# Reshaping a minibinder against the integrase regulator RinA

The starting design was an 83-residue, three-helix minibinder aimed at RinA, an integrase regulator from Carnobacteriaceae. Every structure and binding effect described here was computed, not measured, and could be mistaken.

Target sequence, possibly a single domain: MDKFTKQFIEKQLMDYPKMDEYIMHRRLELKYPIGQEDENIGGSSSGNISNPTERTVMTIHSDKRLTQLEKTKDAIEKVLDTLDTNAYALVELRYWTKPQTRTWVGVAKEIGYSERQCYNVRDLIIENIGKELGMA

Starting binder: DEEEEDEEEEELVKKGAKGLKDREERVQFLREFHKAKREITKIYNDMILEADSPEEIKKLMKVMRLVIIIALIILYEVFKKKE

Predicted complex (target, then binder):
């Protein structure tokens, strides 16, 4: 796995606690679009969408930004559900504790790992998320 | 506005975790809370998509945040009794 892919996945893991918020905000943008972007231009959508609820569901289903957010959230959750207690503590202490003041030395001391064990566990978590996303 | 409410949840989670003396119990508490939050969020997201007005959506989001805090308190009490 190359360096840029690892950095991208690590960023997504860091942002994970906010992903439900991002997903809900995107769903609301699609349901209540500013400037009526779901409007009467419907030449390509002149099909048989018969009611506002069905049209909203079809728009949400087809949105690529929302699909990618949900796919990323699901991939992270699948990997998190496989972690043992120490690996989960590593993620919590390093990525989800605010302000982010813990060095890897500090994380290692807290969970009882060597610094190298932390790096190995981190790299495995990132690799497994990448596999779930089809990037590795 | 939403950032201030997120900070309140995060501080309550940290405070609850510090109240548990066993490190493995603290990690399991955090893990179970995040799982509960996922399920509550899923249920409320479905209701928000069916809501008819922005006012109803705001009420549902406020209730969802309250339910998450209640789940946090209940989980803390359950884990505290195990100690």
């Amino acid at each position: 796995m190359d360096k840029f892919t690892k950095q991208f996945i690590e960023k997504q893991l860091m942002d994970y606690p906010k992903m439900d918020e991002y997903i809900m905000h995107r769903r609301l943008e699609l349901k209540y679009p500013i400037g009526q972007e779901d409007e009467n231009i419907g030449g390509s959508s002149s099909g048989n969408i018969s009611n506002p609820t069905e049209r909203t569901v079809m728009t949400i289903h087809s949105d690529k930004r929302l699909t990618q957010l949900e796919k990323t959230k699901d991939a992270i959750e699948k990997v998190l559900d496989t972690l043992d207690t120490n690996a989960y503590a590593l993620v919590e202490l390093r990525y989800w504790t605010k302000p982010q003041t813990r060095t890897w030395v500090g994380v290692a001391k807290e969970i009882g790992y060597s610094e190298r064990q932390c790096y190995n566990v981190r790299d495995l978590i990132i690799e497994n998320i990448g596999k779930e996303l089809g990037m590795a | 506005d939403e950032e201030e409410e997120d900070e309140e949840e995060e501080e309550l989670v940290k405070k609850g975790a510090k109240g548990l003396k066993d490190r493995e119990e603290r990690v399991q508490f955090l893990r179970e809370f995040h799982k509960a939050k996922r399920e509550i969020t899923k249920i409320y997201n479905d209701m928000i998509l069916e809501a008819d007005s922005p006012e109803e959506i705001k009420k549902l989001m406020k209730v969802m945040r309250l339910v998450i805090i209640i789940a946090l308190i209940i989980l803390y009490e359950v884990f505290k009794k195990k100690e």

The binder's second helix made most of the interface. Its early turns lay against the target's Thr85, Asn86, Tyr88 and Glu92, its middle passed Glu77 and Asp20, and its far end reached Met24, Arg27 and Lys31. The first helix touched the target's Lys98, and the third rested on Leu28 and Tyr32.

In each round, a script edited the binder's parent sequence, meaning the best design so far.

## Round 1: Leu30Asp, Arg38Lys and Leu49Tyr

The binder's Leu30 lay against the target's Glu92, and Arg38 touched Glu77 and formed a salt bridge with Asp81. Leu49 rested on the target's Arg27 and Ile60, with a backbone hydrogen bond to Lys31.

The predicted effect of this trio was an impairment, and the parent stayed. The binder could not be placed reliably, so no new contacts could be read. An aspartate beside the target's Glu92 may have caused repulsion, but the edits were not separated.

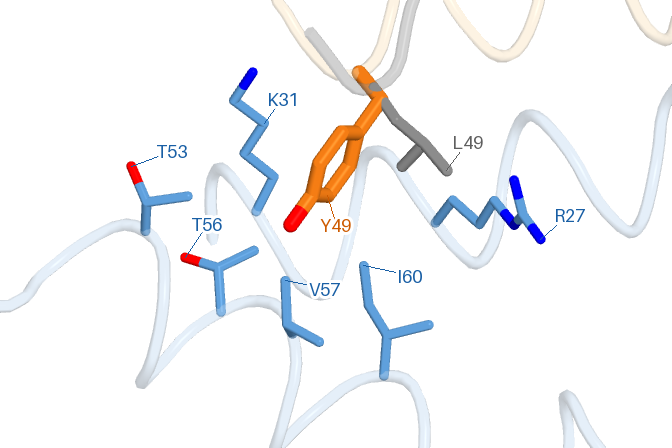
Leu49Tyr near the target's Arg27, Lys31 and Ile60, with the old side chain gray, the new one orange and target residues blue. These views use one predicted model apiece and draw its polar contacts as dashes; some don't hold up in repeat predictions, and the text doesn't count them.

## Round 2: Arg23Ser, Glu24Ser and Ser53Val

The binder's Arg23 hydrogen-bonded to the target's Asn86, Glu24 leaned on Thr85, and the loop residue Ser53 grazed Tyr32.

In the model, these edits seemed to hurt binding badly, and they were dropped. No convincing arrangement of the complex emerged. Shortening two neighboring side chains plausibly left too little to grip the target around Thr85.

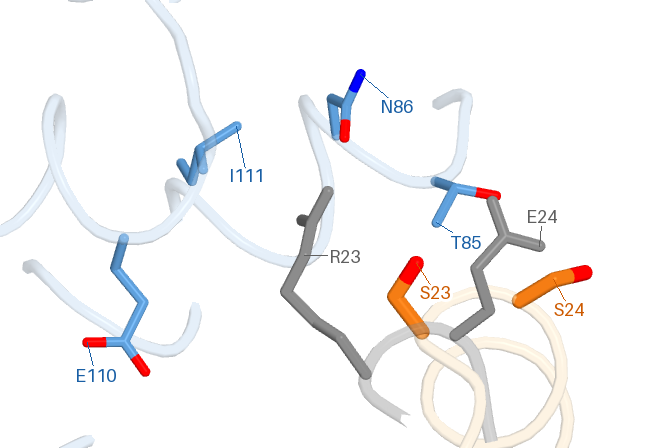
Arg23Ser and Glu24Ser beside the target's Thr85, Asn86 and Ile111.

## Round 3: Arg26Glu, Arg31Leu and Asp52Asn

The binder's Arg31 lay on the target's Tyr88 and hydrogen-bonded to the backbone of Leu80 and Leu83. Arg26 only brushed the target's Glu110, as Asp52 did Tyr32.

With these edits introduced, predicted affinity fell sharply, so the parent was kept. The binding position was uncertain. Arg31Leu was a natural suspect, because leucine's side chain cannot donate hydrogen bonds to backbone carbonyls, though Arg26Glu also put an acid near the target's Glu110.

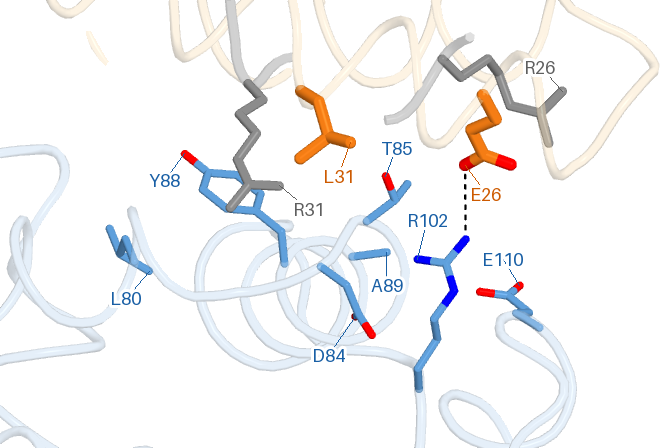
Arg31Leu and Arg26Glu with the target's Leu80, Tyr88 and Glu110.

## Round 4: Glu24Asn, Val27Ser and Glu50Thr

The binder's Glu24 and Val27 both touched the target's Thr85, and Val27 also met Tyr88. Glu50 skimmed the target's Lys31.

The computed verdict was a probable impairment, and the edits were set aside. Asn24 and Thr50 made only glancing contact, while Ser27 sat against the target's Ala89. The binder's Arg23 traded the target's Asn86 for Glu110, and Leu49 lost its backbone bond to Lys31. Thinner coverage of the target's Thr85 and Tyr88 may explain the decline.

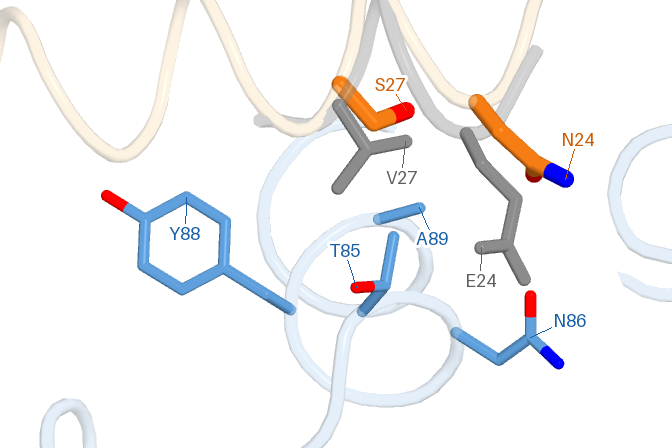
Val27Ser and Glu24Asn next to the target's Thr85, Tyr88 and Ala89.

## Round 5: Asp6Glu and Leu30Trp

On the first helix, the binder's Asp6 sat near a like charge, the target's Glu21. Leu30 touched the target's Glu92.

This pair seemed to hurt predicted binding and was not kept. The model offered no dependable pose. Glutamate retained the negative charge and tryptophan added considerable bulk, but neither could be singled out.

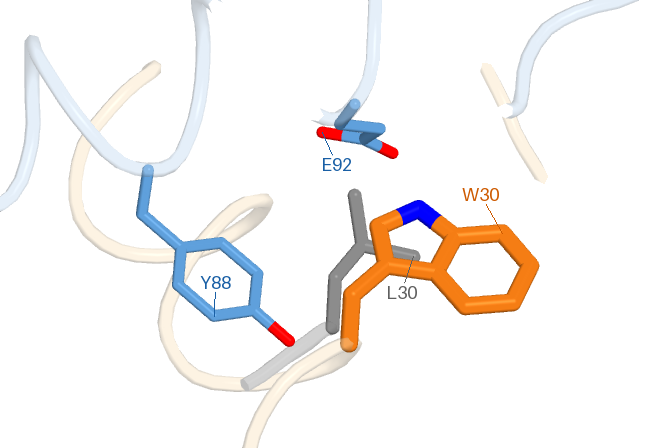
Leu30Trp near the target's Tyr88 and Glu92.

## Round 6: Leu30Trp and His34Tyr

These binder positions were a helical turn apart, with Leu30 against the target's Glu92 and His34 against Tyr88.

With both rings introduced, expected affinity fell, and the parent stood. Placement was again unreliable. Two larger side chains may have been hard to accommodate in this parent, though there were no contacts to confirm it.

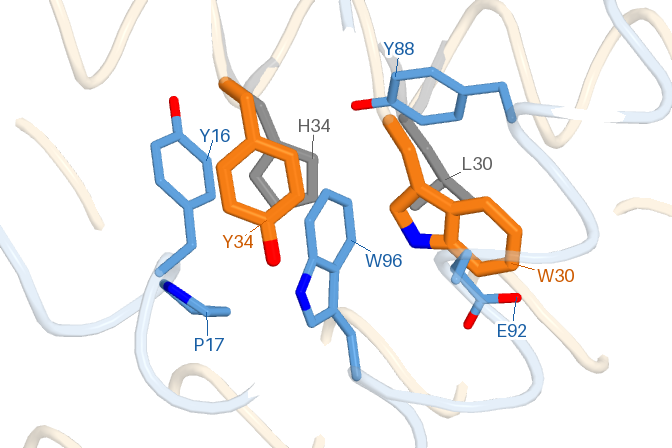
His34Tyr and Leu30Trp with the target's Tyr88, Glu92 and Trp96.

## Round 7: Leu30Trp and Thr41Val

The binder's Leu30 lay on the target's Glu92, while Thr41, midway along the interface, met Asp20.

The prediction for this pair was an impairment, leaving the parent in place. Valine resembles threonine in shape but lacks its hydroxyl. Without a settled pose, the cause remained open, although Trp30 had now been unhelpful in three combinations.

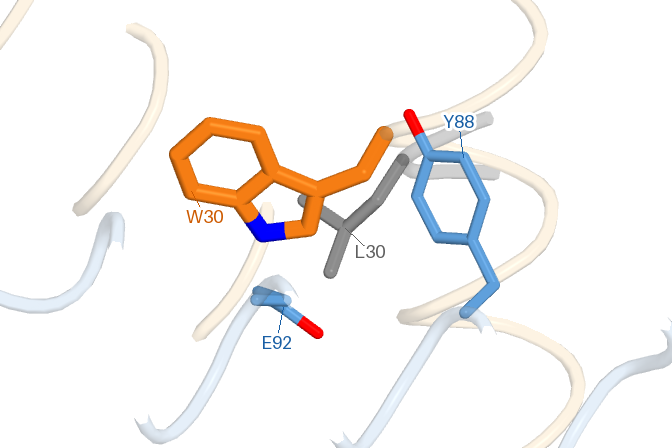
Leu30Trp alongside the target's Tyr88 and Glu92.

## Round 8: Asp6Tyr and Glu10Leu

Both edits removed acids from the binder's first helix. Asp6 was near the target's Glu21, and Glu10 formed a salt bridge with Lys98.

The pair looked binding-neutral in the model and was not adopted. Tyr6 grazed the target's Glu21, and Leu10 found no lasting partner, while the binder's Glu11 moved against Lys98. Either the salt bridge mattered little, or its loss was offset by changes such as relieving the repulsion at position 6.

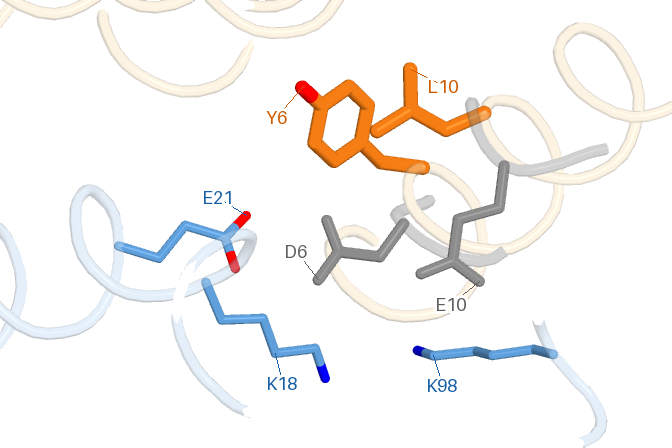
Asp6Tyr and Glu10Leu near the target's Lys18, Glu21 and Lys98.

## Round 9: Arg23Phe, Leu30Trp and Asn45Ser

The binder's Arg23 hydrogen-bonded to the target's Asn86, Leu30 touched Glu92, and Asn45 rested on Met24.

With these edits introduced, predicted affinity rose substantially, and this became the parent sequence. Phe23 covered the target's Thr85, Asn86, Ala89 and Ile111, while Trp30 spread over Ala89, Glu92 and Leu93. Ser45 kept its contact with the target's Met24 and added a hydrogen bond to Arg27. The binder's His34 now reached the target's Trp96, and Arg38 bonded to Tyr16.

The two new rings plausibly buried a shared, largely nonpolar patch around the target's Ala89. Given its earlier showing, Trp30 apparently needed Phe23, Ser45 or both, so the credit belonged to the combination.

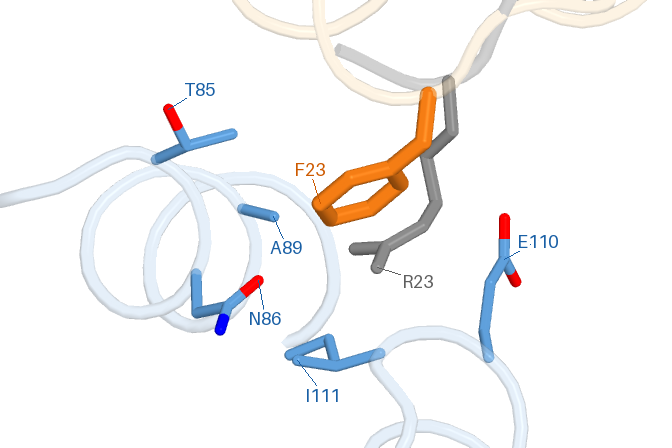
Arg23Phe among the target's Thr85, Asn86, Ala89 and Ile111.

## Round 10: His34Tyr and Thr41Val

In the new parent, the binder's His34 hydrogen-bonded to the target's Glu92 and lay against Trp96. Thr41 touched the target's Asp20.

Here the model indicated a probable impairment, and neither edit was retained. Both replacements kept their predecessors' contacts, but the binder's Trp30 lost the target's Leu93, and Arg38 lost its bond to Tyr16. The larger ring may have disturbed its neighbors one turn to either side.

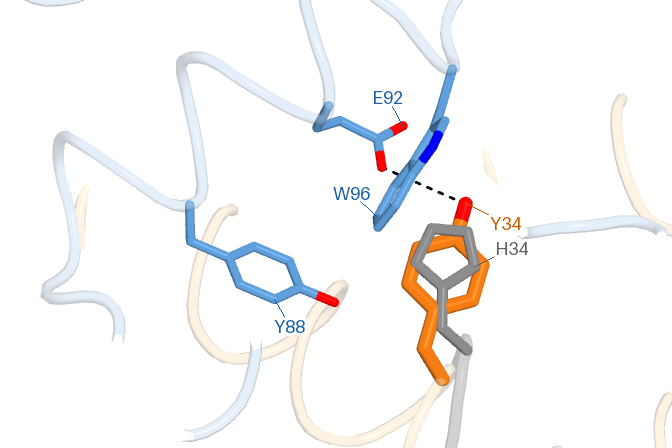
His34Tyr with the target's Tyr88, Glu92 and Trp96.

## Round 11: Thr41Val and Leu49Phe

The binder's Thr41 met the target's Asp20. Leu49 lay among the target's Arg27, Lys31 and Ile60, with its backbone bonded to Lys31.

These edits seemed to help predicted binding, and both were carried forward. Val41 touched the target's Glu21 as well as Asp20, and Phe49 added Thr56 to leucine's contacts. The ring probably filled more of a site lined by isoleucine and the hydrocarbon stems of arginine and lysine. Val41 had appeared in less successful pairs, making Phe49 the likelier contributor, though it was not tested alone.

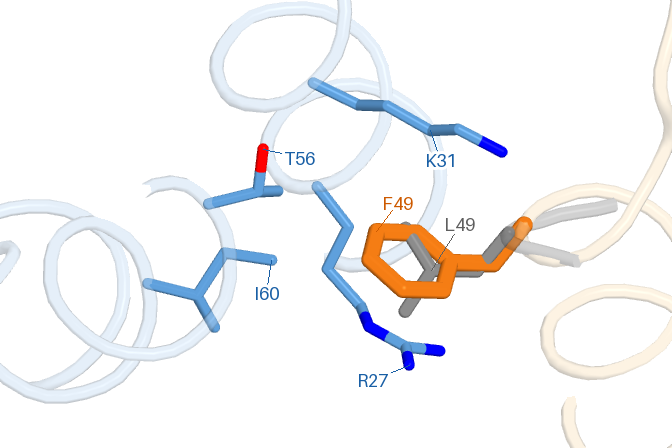
Leu49Phe among the target's Arg27, Lys31, Thr56 and Ile60.

## Round 12: Lys37Arg and Arg65Tyr

The binder's Lys37 lightly brushed the target's Pro17 and Glu21. Arg65, on the third helix, had no consistent partner on the target.

With this pair introduced, computed affinity held steady, and the parent was unchanged. Arg37 bonded to the backbone of the target's Pro17 and formed a salt bridge with Glu21, which Tyr65 also touched and hydrogen-bonded. Arg37's closeness to the target's positive Lys18 may have canceled the benefit.

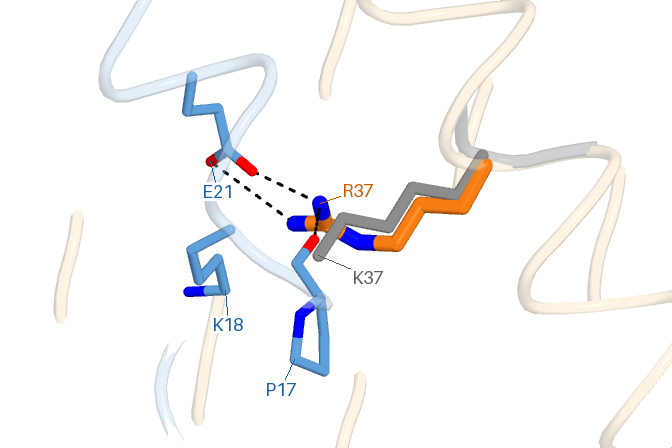
Lys37Arg beside the target's Pro17, Lys18 and Glu21.

## Round 13: Glu11Lys, His34Glu and Val78Ile

Of these binder residues, only His34 steadily engaged the target, at Glu92 and Trp96.

The set was a probable impairment by prediction and was discarded. Lys11 and Ile78 stayed out of contact. Glu34 left both of histidine's partners and hydrogen-bonded to the target's Tyr16, close to the negative Glu77, while the binder's Arg38 lost its own bond to Tyr16. Replacing a ring with an acid in these acidic surroundings was the likeliest cause.

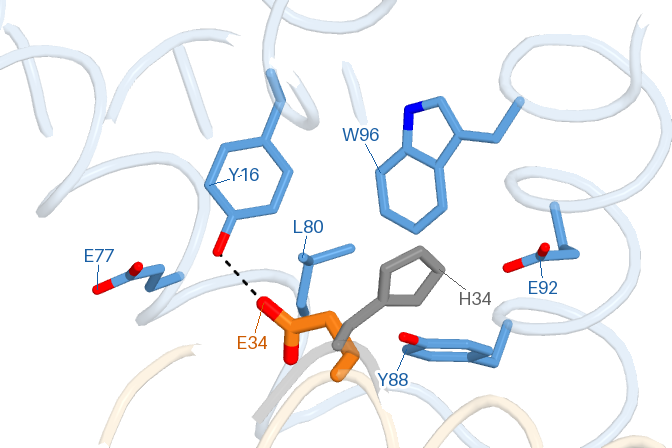
His34Glu with the target's Tyr16, Glu77, Glu92 and Trp96.

## Round 14: His34Tyr and Arg38Ser

The binder's His34 contacted the target's Glu92 and Trp96. One turn along, Arg38 hydrogen-bonded to the target's Tyr16 and formed a salt bridge with Glu77.

In the model, the pair seemed to help binding, and it entered the parent sequence. Tyr34 kept both of histidine's partners and also reached the target's Pro17, while Ser38 hydrogen-bonded to Asp20. The binder's Arg31 and Lys37 gained bonds to the target's backbone at Asp84 and Pro17, respectively.

Tyr34 had fared poorly in both combinations that retained Arg38. A small serine may have given the ring room, at an acceptable cost in lost contacts.

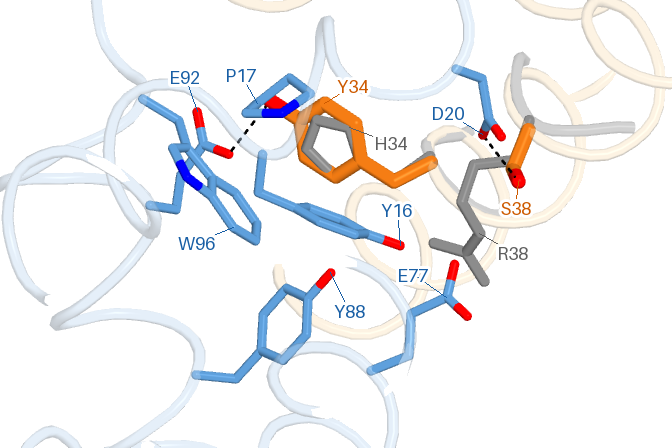
His34Tyr and Arg38Ser with the target's Pro17, Asp20, Glu92 and Trp96.

## Round 15: Glu2Ile, Trp30Phe and Ile48Leu

The binder's Glu2 grazed the target's His25, Trp30 covered Ala89, Glu92 and Leu93, and Ile48 rested on Leu28.

With these edits introduced, modelled affinity dropped steeply, so the parent stayed. Ile2 remained marginal, and Leu48 added contacts with the target's Met24 and Lys31. Phe30, however, held only the target's Glu92, and the binder's Phe23 lost Asn86. The smaller ring probably could not span the patch that tryptophan covered in this parent.

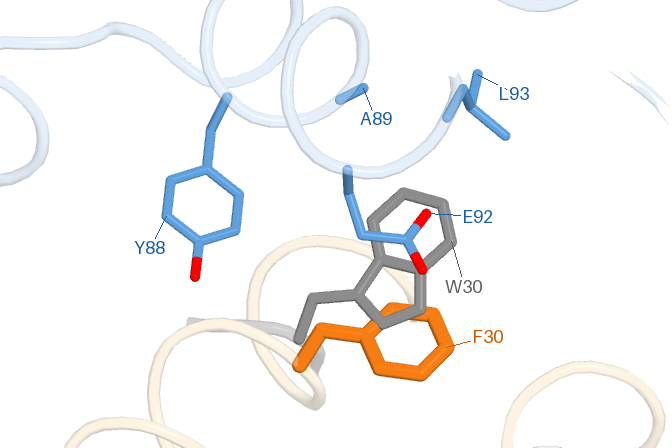
Trp30Phe near the target's Ala89, Glu92 and Leu93.

## Round 16: Lys37Tyr and Phe49Gln

The binder's Lys37 bonded to the backbone of the target's Pro17. Phe49 sat among the target's Arg27, Lys31, Thr56 and Ile60.

The predicted result was a severe impairment, and the edits were rejected. No trustworthy complex was obtained. Polar glutamine would be a poor filler for phenylalanine's site, but a rigid tyrosine at position 37 could also have contributed.

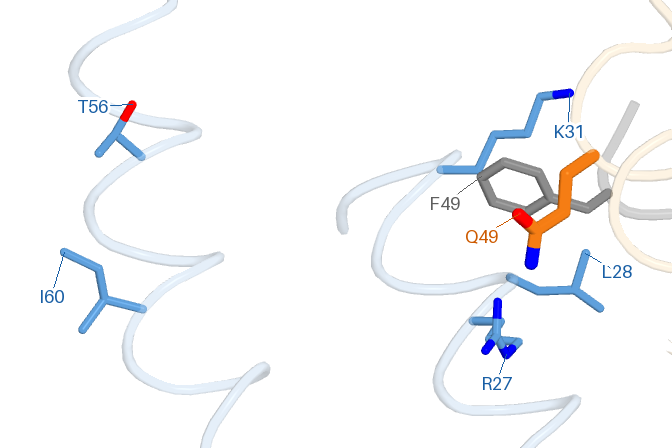
Phe49Gln with the target's Arg27, Lys31, Thr56 and Ile60.

## Round 17: Lys37Arg and Asp52Asn

The binder's Lys37 hydrogen-bonded to the backbone of the target's Pro17, while Asp52, in a loop, had no regular target contact.

The pair appeared binding-neutral in the prediction and was not taken up. Arg37 kept the backbone bond and again combined attraction to the target's Glu21 with proximity to Lys18. Asn52 made no lasting contact, and its apparent harmlessness pointed further toward the arginine edits as the trouble in round 3.

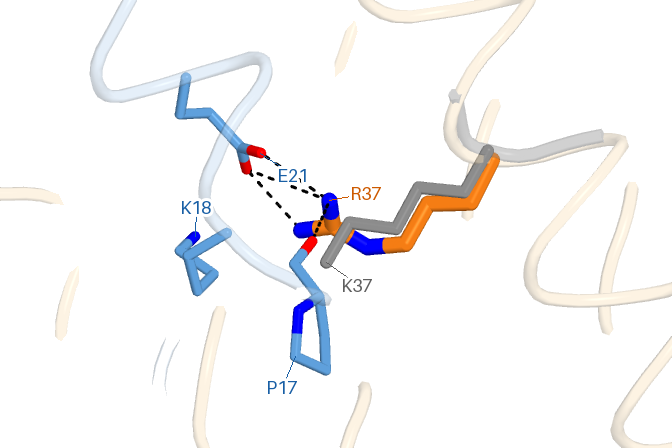
Lys37Arg near the target's Pro17, Lys18 and Glu21.

## Round 18: Lys42Arg and Asp52Asn

The binder's Lys42 lay against the target's Asp20 and near the like-charged Lys73. Asp52 had no steady partner on the target.

With these edits introduced, expected affinity was about the same, and the parent was kept. Arg42 only skimmed the target's Asp20, and Asn52 stayed unengaged. Less contact with that acid may have been balanced by less repulsion from the target's Lys73.

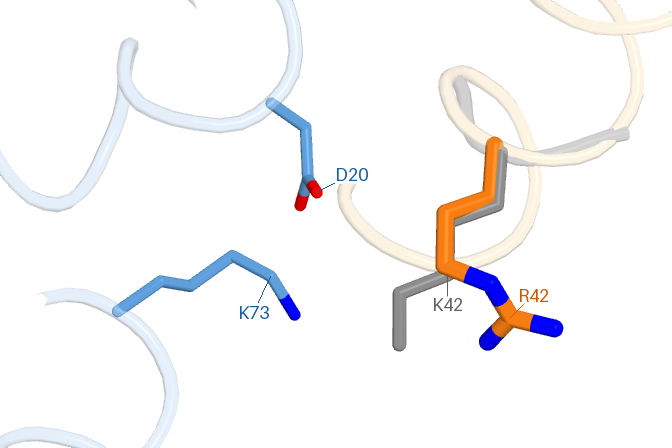
Lys42Arg with the target's Asp20 and Lys73.

## What this target wants

The best design came from round 14. It carried Arg23Phe, Leu30Trp, His34Tyr, Arg38Ser, Thr41Val, Asn45Ser and Leu49Phe, all on the second helix. Its interface was confidently modelled, and its predicted binding was far better than the starting design's.

Final binder: DEEEEDEEEEELVKKGAKGLKDFEERVQFWREFYKAKSEIVKIYSDMIFEADSPEEIKKLMKVMRLVIIIALIILYEVFKKKE

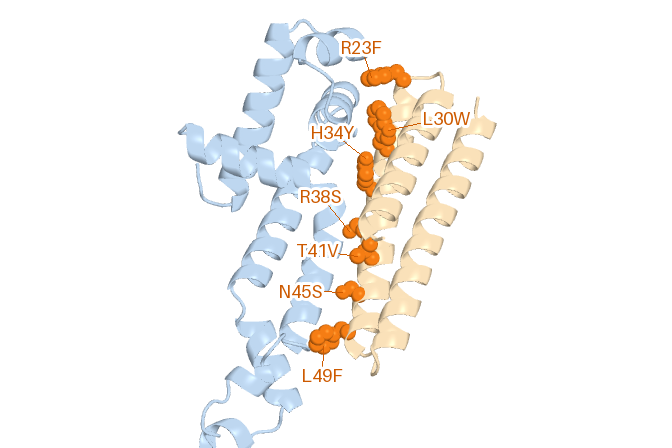
The final complex, with the target pale blue, the binder pale orange and side chains that differ from the start shown as orange spheres.

The predictions favored aromatic side chains along one face of the binder's second helix. Phe23 and Trp30 together covered the target's Ala89 region, Tyr34 met Pro17, Glu92 and Trp96, and Phe49 filled the site beside Thr56 and Ile60. Between these rings, small residues suited the binder: Ser38 bonding to the target's Asp20, Val41 against Asp20 and Glu21, and Ser45 bonding to Arg27. The predictions also favored keeping the binder's Glu24 and Val27 over the target's Thr85, and Arg31 for its bonds to the target's backbone.

Combinations to avoid, by the same predictions, put acids at binder positions 30 or 34, shrank the side chains at 23, 24, 27 or 30, removed Arg31, or placed a polar residue at 49. Extra polar contacts around the target's Glu21 brought no clear gain. Above all, the large rings were favored only in the right company: Trp30 with Phe23 and Ser45, and Tyr34 with Ser38.